Shaping a nanobody against a Streptomyces DUF7848 protein

The starting design was a nanobody set against a DUF7848 domain-containing protein from Streptomyces shenzhenensis. All structures and binding effects here came from computer modelling, and none was measured. Numbering runs sequentially along each chain rather than by an antibody scheme.

Target: MTAVVRTAAYPALTSRITLDDLPVRRWVECANCIESQDIEHTTEAEAWAEEHHDAHPGHSRFRIVRQTGWRIDPSAEAICGATTLLPLTFIELEKRVVGVDWTGVVVTCDDEPHAGPNHCGPLVIDGQHKGTYHWTASAP

Starting design: EVKLVESGGGLVQPGGSLRLSCAASGSIPILDIMGWYRQTPGKQRDLVADIESDGPIIYGDSVKGRFTISRDNTKNTVYLQMNSLKPEDTAVYYCYGFLFGKAVYWGQGTQVTVSS

Co-folded model of the target and the binder:
Amino acid sequence: MTAVVRTAAYPALTSRITLDDLPVRRWVECANCIESQDIEHTTEAEAWAEEHHDAHPGHSRFRIVRQTGWRIDPSAEAICGATTLLPLTFIELEKRVVGVDWTGVVVTCDDEPHAGPNHCGPLVIDGQHKGTYHWTASAP
Amino acid sequence: EVKLVESGGGLVQPGGSLRLSCAASGSIPILDIMGWYRQTPGKQRDLVADIESDGPIIYGDSVKGRFTISRDNTKNTVYLQMNSLKPEDTAVYYCYGFLFGKAVYWGQGTQVTVSS
């Protein structure tokens, strides 16, 4: 990540940055002490600041703060990529229950790259998504 | 003869949880696969989940991330933890078990109703 030169009041979105759905929080705070109050509207901030100043006459400076979340999107090019064959047990079961032959079906782990042996990927048969298959790779 | 005995169904509010159990009765080998299908009247039956004795699992698309299947091989018993239940999950849930090269066994079904 290179340093971003800002020409606006808020960060410019890059191709890898998406606004996040994190809860938005807004508050008024005193600049002279640690007290603050969560607010929904500017009028609440004004009322709180006036009341706070009346109780603490030396406290005359205030800020309204708004939190906005954002994240860097992970690369769409990287996945785990581990594969497995669907076991004969599941293949025979599906033949008996549904009458369909799933011989030779391969499942690919499409999670983000990871070090652990637990994998999971879409079970796709004849171009149709049938479910999600979970397996554990053999340990040495 | 192998008999599958289901338990844990019932009525629950949307967003609630239920845990289904299904035990194979009799003196039989550990079932290779145990799992659940569900049936809503007027709709095709729907794979919920199944699990092999040595660990591999298939989850159906309609339950992704909300249900967890597990089993206890010493008891020949399968469990289904159902969280974040929705009205669409209302169905009869049928337990099944499979012995490779032998047969598929079915339970009688247990009703799950998700209603506000």

The binder lay across two features of the target. Its CDR3, along with I33 of CDR1 and framework residues Y37, R45 and W106, covered the helix running from L88 to V98. Its CDR2 reached the helix too, and paired backbone to backbone with the target's strand at T132 and H134. Each design was made from the best one so far, called the reference, and compared with it.

The first design was E52M+I58Y+F100I. In CDR2, E52 had hydrogen-bonded to target T89, and I58 had rested on target F90, L123 and Y133; in CDR3, F100 had covered target L88, T89 and E92. The change was predicted to decrease affinity. Y58 reached the target's K130 backbone, but M52 gave up the hydrogen bond and I100 kept only target T89. Thinner coverage of the helix may have been the cost.

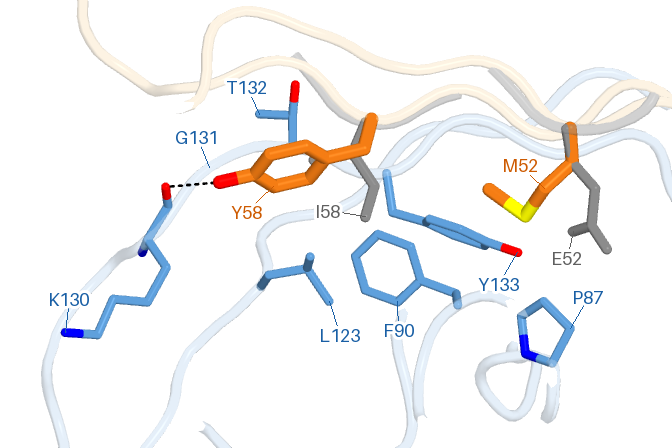
I58Y and E52M near target F90, L123 and Y133, with old side chains gray, new ones orange and target residues blue. Each close-up shows one of several predicted models, with close polar atoms joined by dashes; some don't hold up in repeat predictions, and the text doesn't count them.

Next came E52Y+I58S+Y96V, which revisited the same CDR2 positions and replaced a CDR3 tyrosine lying against target L93. After these swaps, the binder was expected to bind more loosely. Y52 found target P87 and Y133, but S58 lost target F90 and L123, and V96 only grazed the helix. Serine was probably too small and polar for that hydrophobic patch.

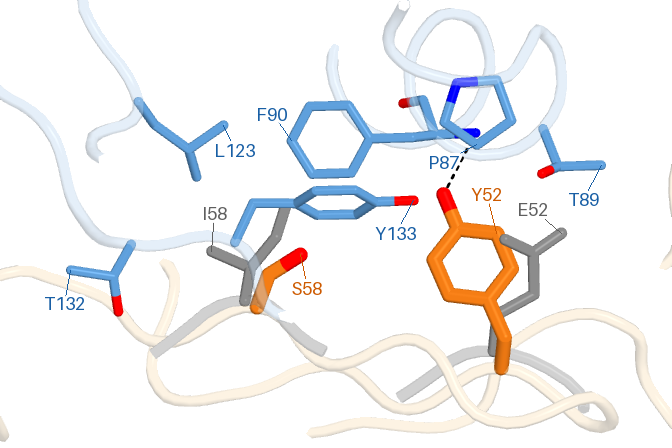
E52Y and I58S near target T89, F90, L123 and Y133.

E52D alone shortened the acid that touched target T89 and F90. Versus the reference, it was predicted to bind better, and it became the new reference. D52 kept the hydrogen bond to target T89 and the contact with F90, while binder D32 also reached target T89. A shorter, less flexible side chain plausibly fitted this spot more easily.

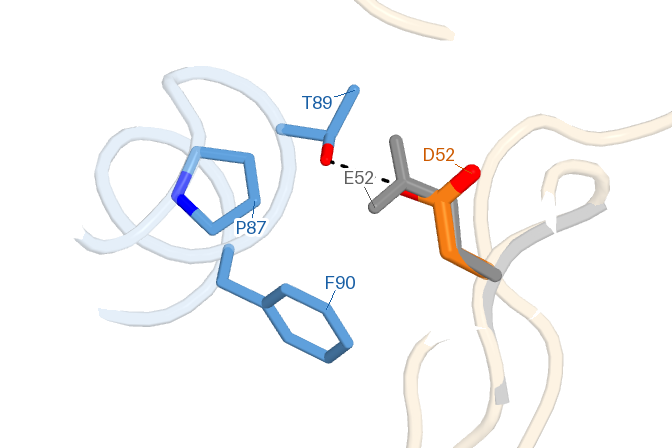
E52D beside target P87, T89 and F90.

In P56G+Y96V+F100Y, the old residues had touched target F90 and Y133 (P56), L93 (Y96), and L88, T89 and E92 (F100). This binder was a stronger predicted hit and became the reference. Y100 kept the old ring's partners, while G56 and V96 made only faint contact, and D52 lost its hydrogen bond. Binder Y37, however, gained a hydrogen bond to target E94 and contact with target V98. Removing bulk may have let the framework settle against the helix.

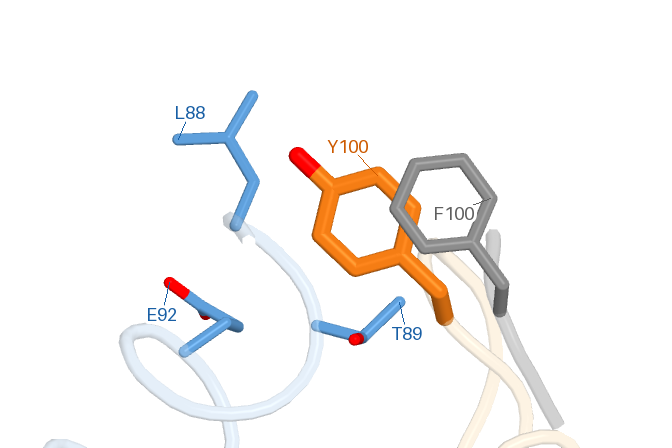
F100Y at target L88, T89 and E92, with the old binder laid onto the new pose.

I33H+G55H+I57Q replaced an isoleucine lying on target T89, F90 and L93, plus two CDR2 residues beside target H134. Put simply, the modelled binder stuck less tightly. H33 added hydrogen bonds to target T89 and F90, H55 found no lasting partner, and Q57 kept only the backbone pairing. The new bonds perhaps failed to repay the burial of a polar ring against a hydrophobic surface.

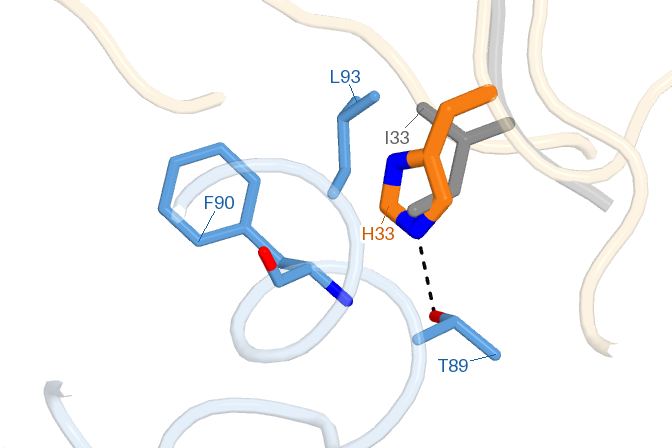
I33H against target T89, F90 and L93.

I58K+F98V+Y100Q changed I58, then touching target L86, F90, L123 and Y133, and both CDR3 rings on the helix, of which F98 spanned target T89, E92, L93 and R96. The change sharply decreased predicted affinity. The model could not place this binder reliably, so its contacts were unknown. Putting a charge into a hydrophobic patch while removing both rings was a plausible cause.

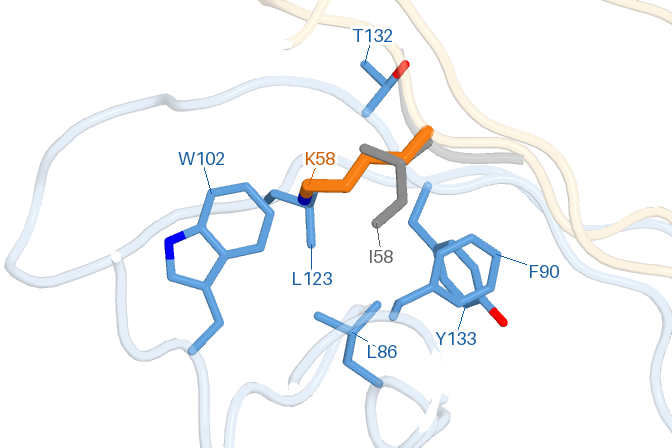
I58K near target F90, L123 and Y133, with the variant laid onto the earlier design's pose.

I33Y+I57E+V104Q altered the isoleucines at target F90 and H134, and a CDR3 valine touching target L93 and R96. Afterward, the binder was expected to bind far more loosely. Y33 extended to target P87, E57 kept the backbone pairing, and Q104 hydrogen-bonded to target R96 but left L93. Binder D50 and D52 both lost target F90, suggesting that the larger ring at 33 crowded its neighbors.

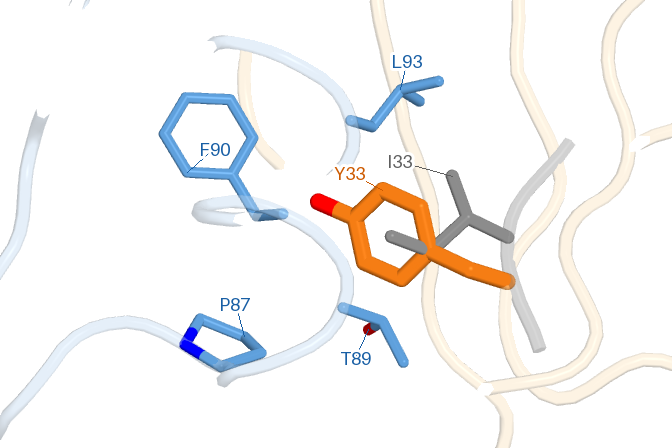
I33Y against target P87, T89, F90 and L93.

I57V+I58P+F98Y changed the isoleucines along the target's strand and the ring spanning its T89 to R96. Versus the reference, predicted binding was much worse. Y98 kept the same partners and V57 kept its backbone bond, but P58 lost target L86 and L123. Proline, which constrains the backbone and lacks an amide hydrogen, probably suited this paired strand poorly.

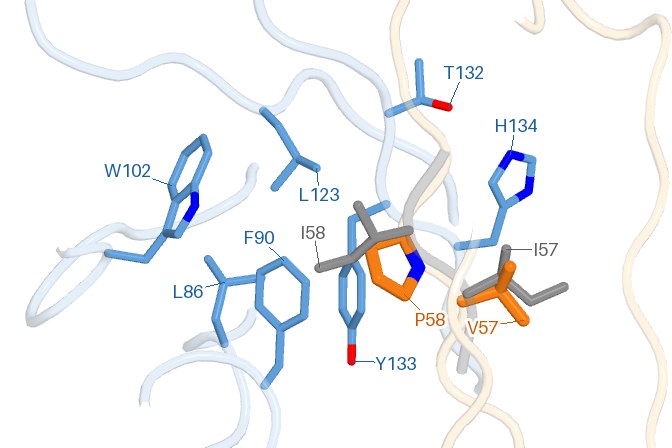
I58P and I57V near target F90, L123, Y133 and H134.

D52T+I58N+F98L replaced two residues touching target F90, and again the ring at 98. This binder was a far weaker predicted hit. T52 lost target F90, and L98 held only target T89 and E92. N58 still reached target F90, L123 and Y133, but an amide probably made a poor partner for their largely nonpolar surfaces.

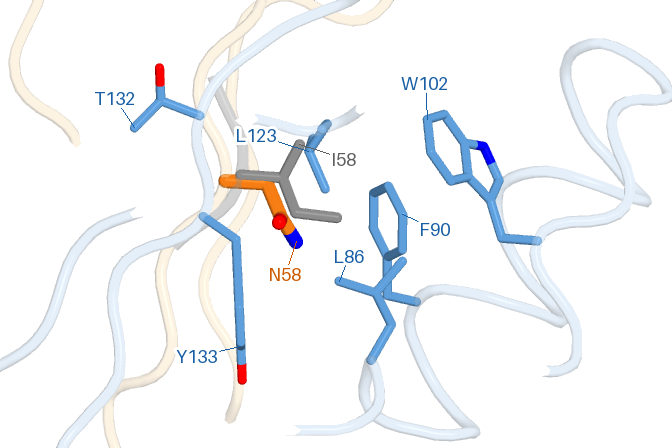
I58N near target F90, L123 and Y133.

G56S+F98V+A103W changed that ring along with two small residues, which had only brushed target F90 and H134 (G56) and R96 (A103). Put simply, the binder was predicted to stick less tightly. S56 gained target Y133, but binder V98 touched only target L93, W103 found no stable partner, and Y100 lost target L88 and T89. Valine may have been too short to support CDR3 on the helix.

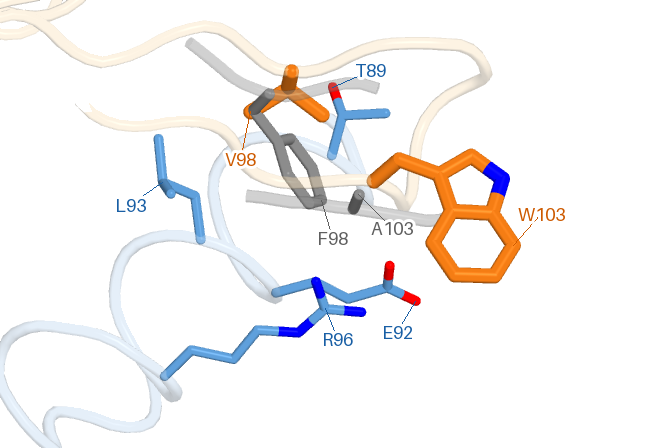
F98V and A103W near target T89, E92, L93 and R96.

In D50S+V96P+F98L, binder D50 had touched target F90 while sitting near the like-charged E94, V96 had grazed target L93, and F98 had spanned the helix. The change increased predicted affinity, and this design became the reference. S50 kept target F90, P96 settled against target L93 and V97, and L98 met target E92 and L93. Relief of charge repulsion and a snugger fit at 96 were both plausible reasons. Leucine at 98 had also appeared in a far weaker design, so it could not be credited alone.

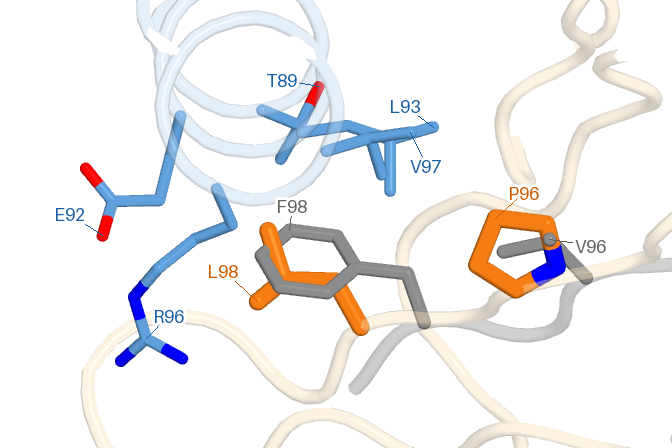
F98L and V96P along target E92, L93, R96 and V97.

I33V+L98F+Y100F made conservative changes at residues covering target L88, T89, F90, E92 and L93. After them, the binder was expected to bind about as before, so the reference stayed. V33 and F100 kept their predecessors' partners, and F98 traded target L93 for R96. Similar hydrophobic side chains seemed tolerable here.

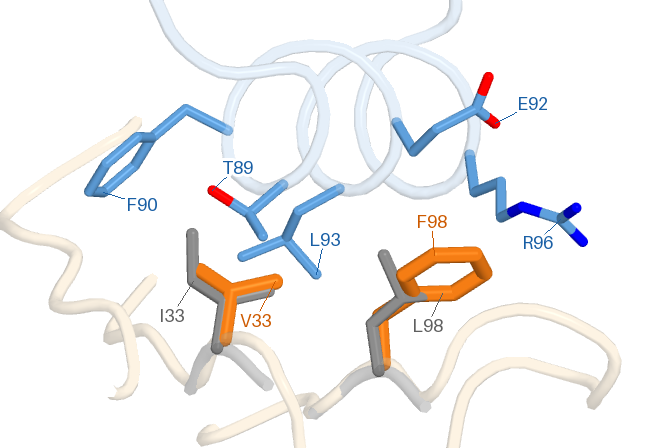
I33V and L98F near target T89, F90, E92, L93 and R96.

P96Y+L98F+Y100F repeated two of those swaps and replaced the proline touching target L93 and V97. Versus the reference, it was predicted to bind worse. Y96 kept only target L93, binder Y37 lost target L93 and V98, and binder R45 lost its hydrogen bond to the target's V97 backbone. Since the shared swaps had just been tolerated, the tyrosine was the likely cause, perhaps by wedging the framework off the helix.

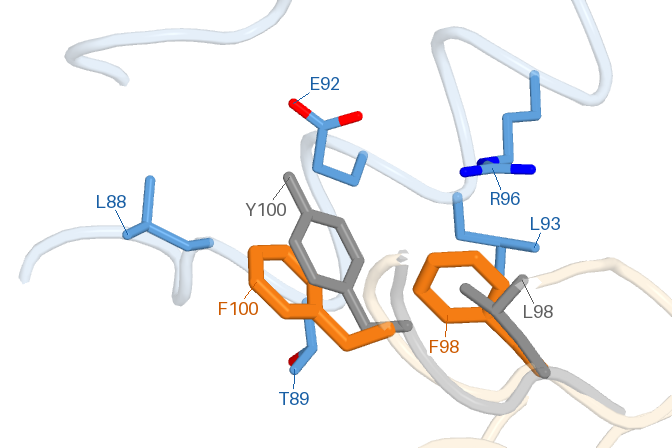
L98F and Y100F along target L88, T89, E92, L93 and R96, with the old binder laid onto the new pose.

G56P+P96Y+G101R changed the same proline, a glycine grazing target F90, Y133 and H134, and a glycine with no persistent contact. This binder was a much weaker predicted hit. P56 touched target Y133 and the R101 backbone bonded to target E92, but binder Y37 lost target L93, V98 and its hydrogen bond to E94. Bulk at 96 again appeared disruptive, and losing two flexible glycines may have added strain.

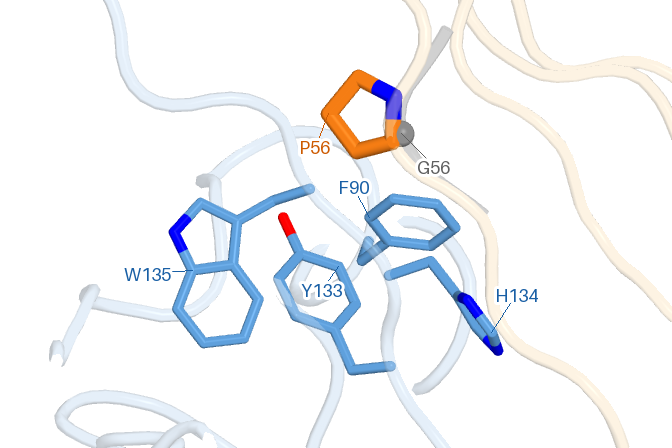
G56P near target F90, Y133 and H134.

I33W+I57L+I58W replaced the isoleucines at the target's helix, its H134, and its F90, L123 and Y133 patch. Put simply, the modelled binder stuck far less tightly. L57 kept the backbone pairing and both tryptophans touched more of the target, yet binder R45 and D61 lost hydrogen bonds to the backbone of target V97 and K130. The large rings probably displaced the rest of the interface.

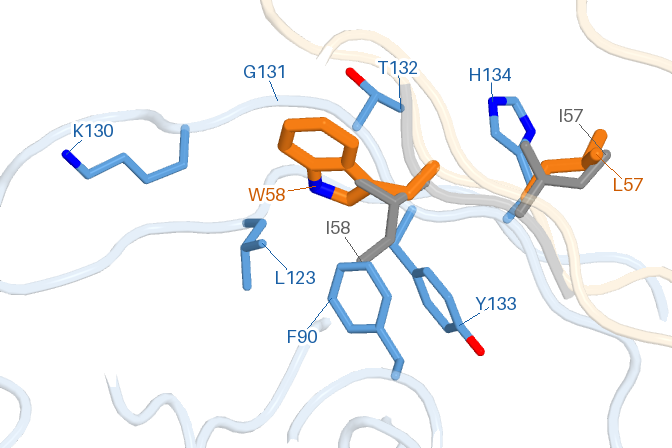
I58W and I57L near target F90, L123, Y133 and H134.

I33F+S50A+L98F changed two residues touching target F90 and the leucine on target E92 and L93. Predicted affinity decreased greatly. A50 kept its contact and F98 spread along the helix, but F33 lost target L93 and binder R45 lost its hydrogen bond. Since phenylalanine at 98 had been tolerated before, the ring at 33 was the likelier culprit, though it was not isolated.

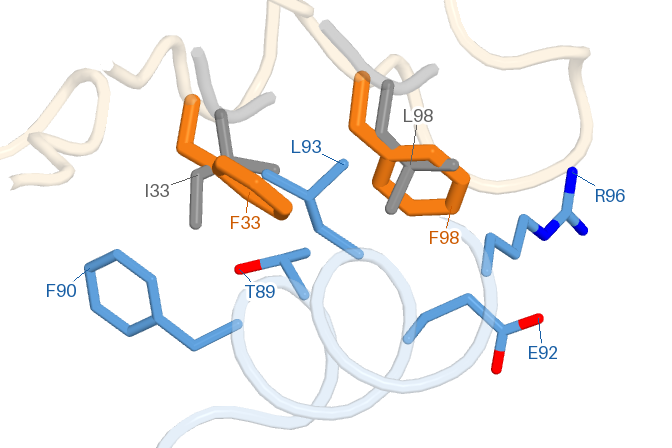
L98F and I33F near target T89, F90, E92, L93 and R96.

D52N+G55D+L98Y altered residues touching target F90 (D52), brushing H134 (G55), and meeting E92 and L93 (L98). Afterward, the binder was expected to bind much as before, and the reference stayed. N52 hydrogen-bonded to target T89, D55 remained peripheral, and Y98 reached target R96, while Y100 lost target T89 and E92. Gains and losses may have cancelled.

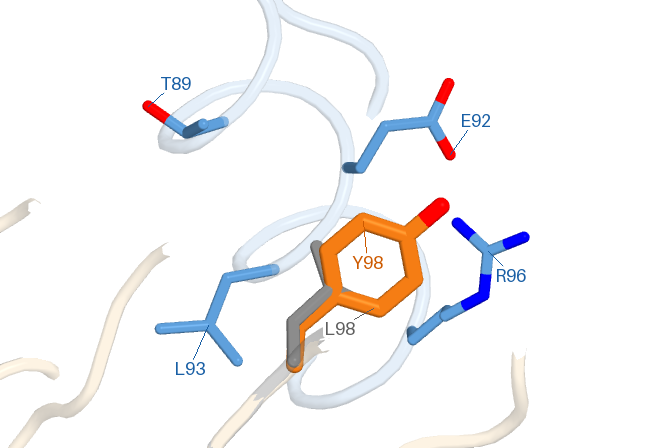
L98Y beside target T89, E92, L93 and R96.

The best design overall was the one produced by D50S+V96P+F98L, differing from the start by D50S+E52D+P56G+Y96P+F98L+F100Y. It had a confidently modelled interface and was predicted to bind far better than the starting design.

Final design: EVKLVESGGGLVQPGGSLRLSCAASGSIPILDIMGWYRQTPGKQRDLVASIDSDGGIIYGDSVKGRFTISRDNTKNTVYLQMNSLKPEDTAVYYCPGLLYGKAVYWGQGTQVTVSS

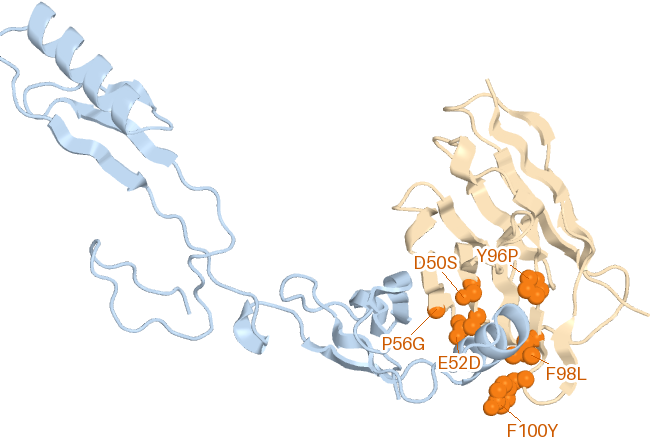
The whole final complex, with the target pale blue, the binder pale orange and side chains that differ from the start as orange spheres.

The predictions favored a close, mostly hydrophobic fit around the target's F90 and L93. At binder position 33 they favored isoleucine or valine, and at 58, against target F90, L123 and Y133, isoleucine. Every design with a ring at 33 or any replacement at 58 fared worse, although other swaps always came along. Beside target T89 and F90, position 52 suited a short polar residue, aspartate or asparagine, and the best design had uncharged serine at 50, near target E94, and glycine at 56.

Along the helix, the predictions favored a compact residue such as proline at binder position 96, leucine or an aromatic ring at 98, and tyrosine or phenylalanine at 100. They also favored preserving the binder's framework contacts, with Y37 on target E94 and R45 and W106 on target V97, and the pairing of binder residues 57, 59 and 61 with the target's strand. The things to avoid were bulk at 33 and 96, polar or oversized residues at 58, and extra contacts gained by displacing existing ones.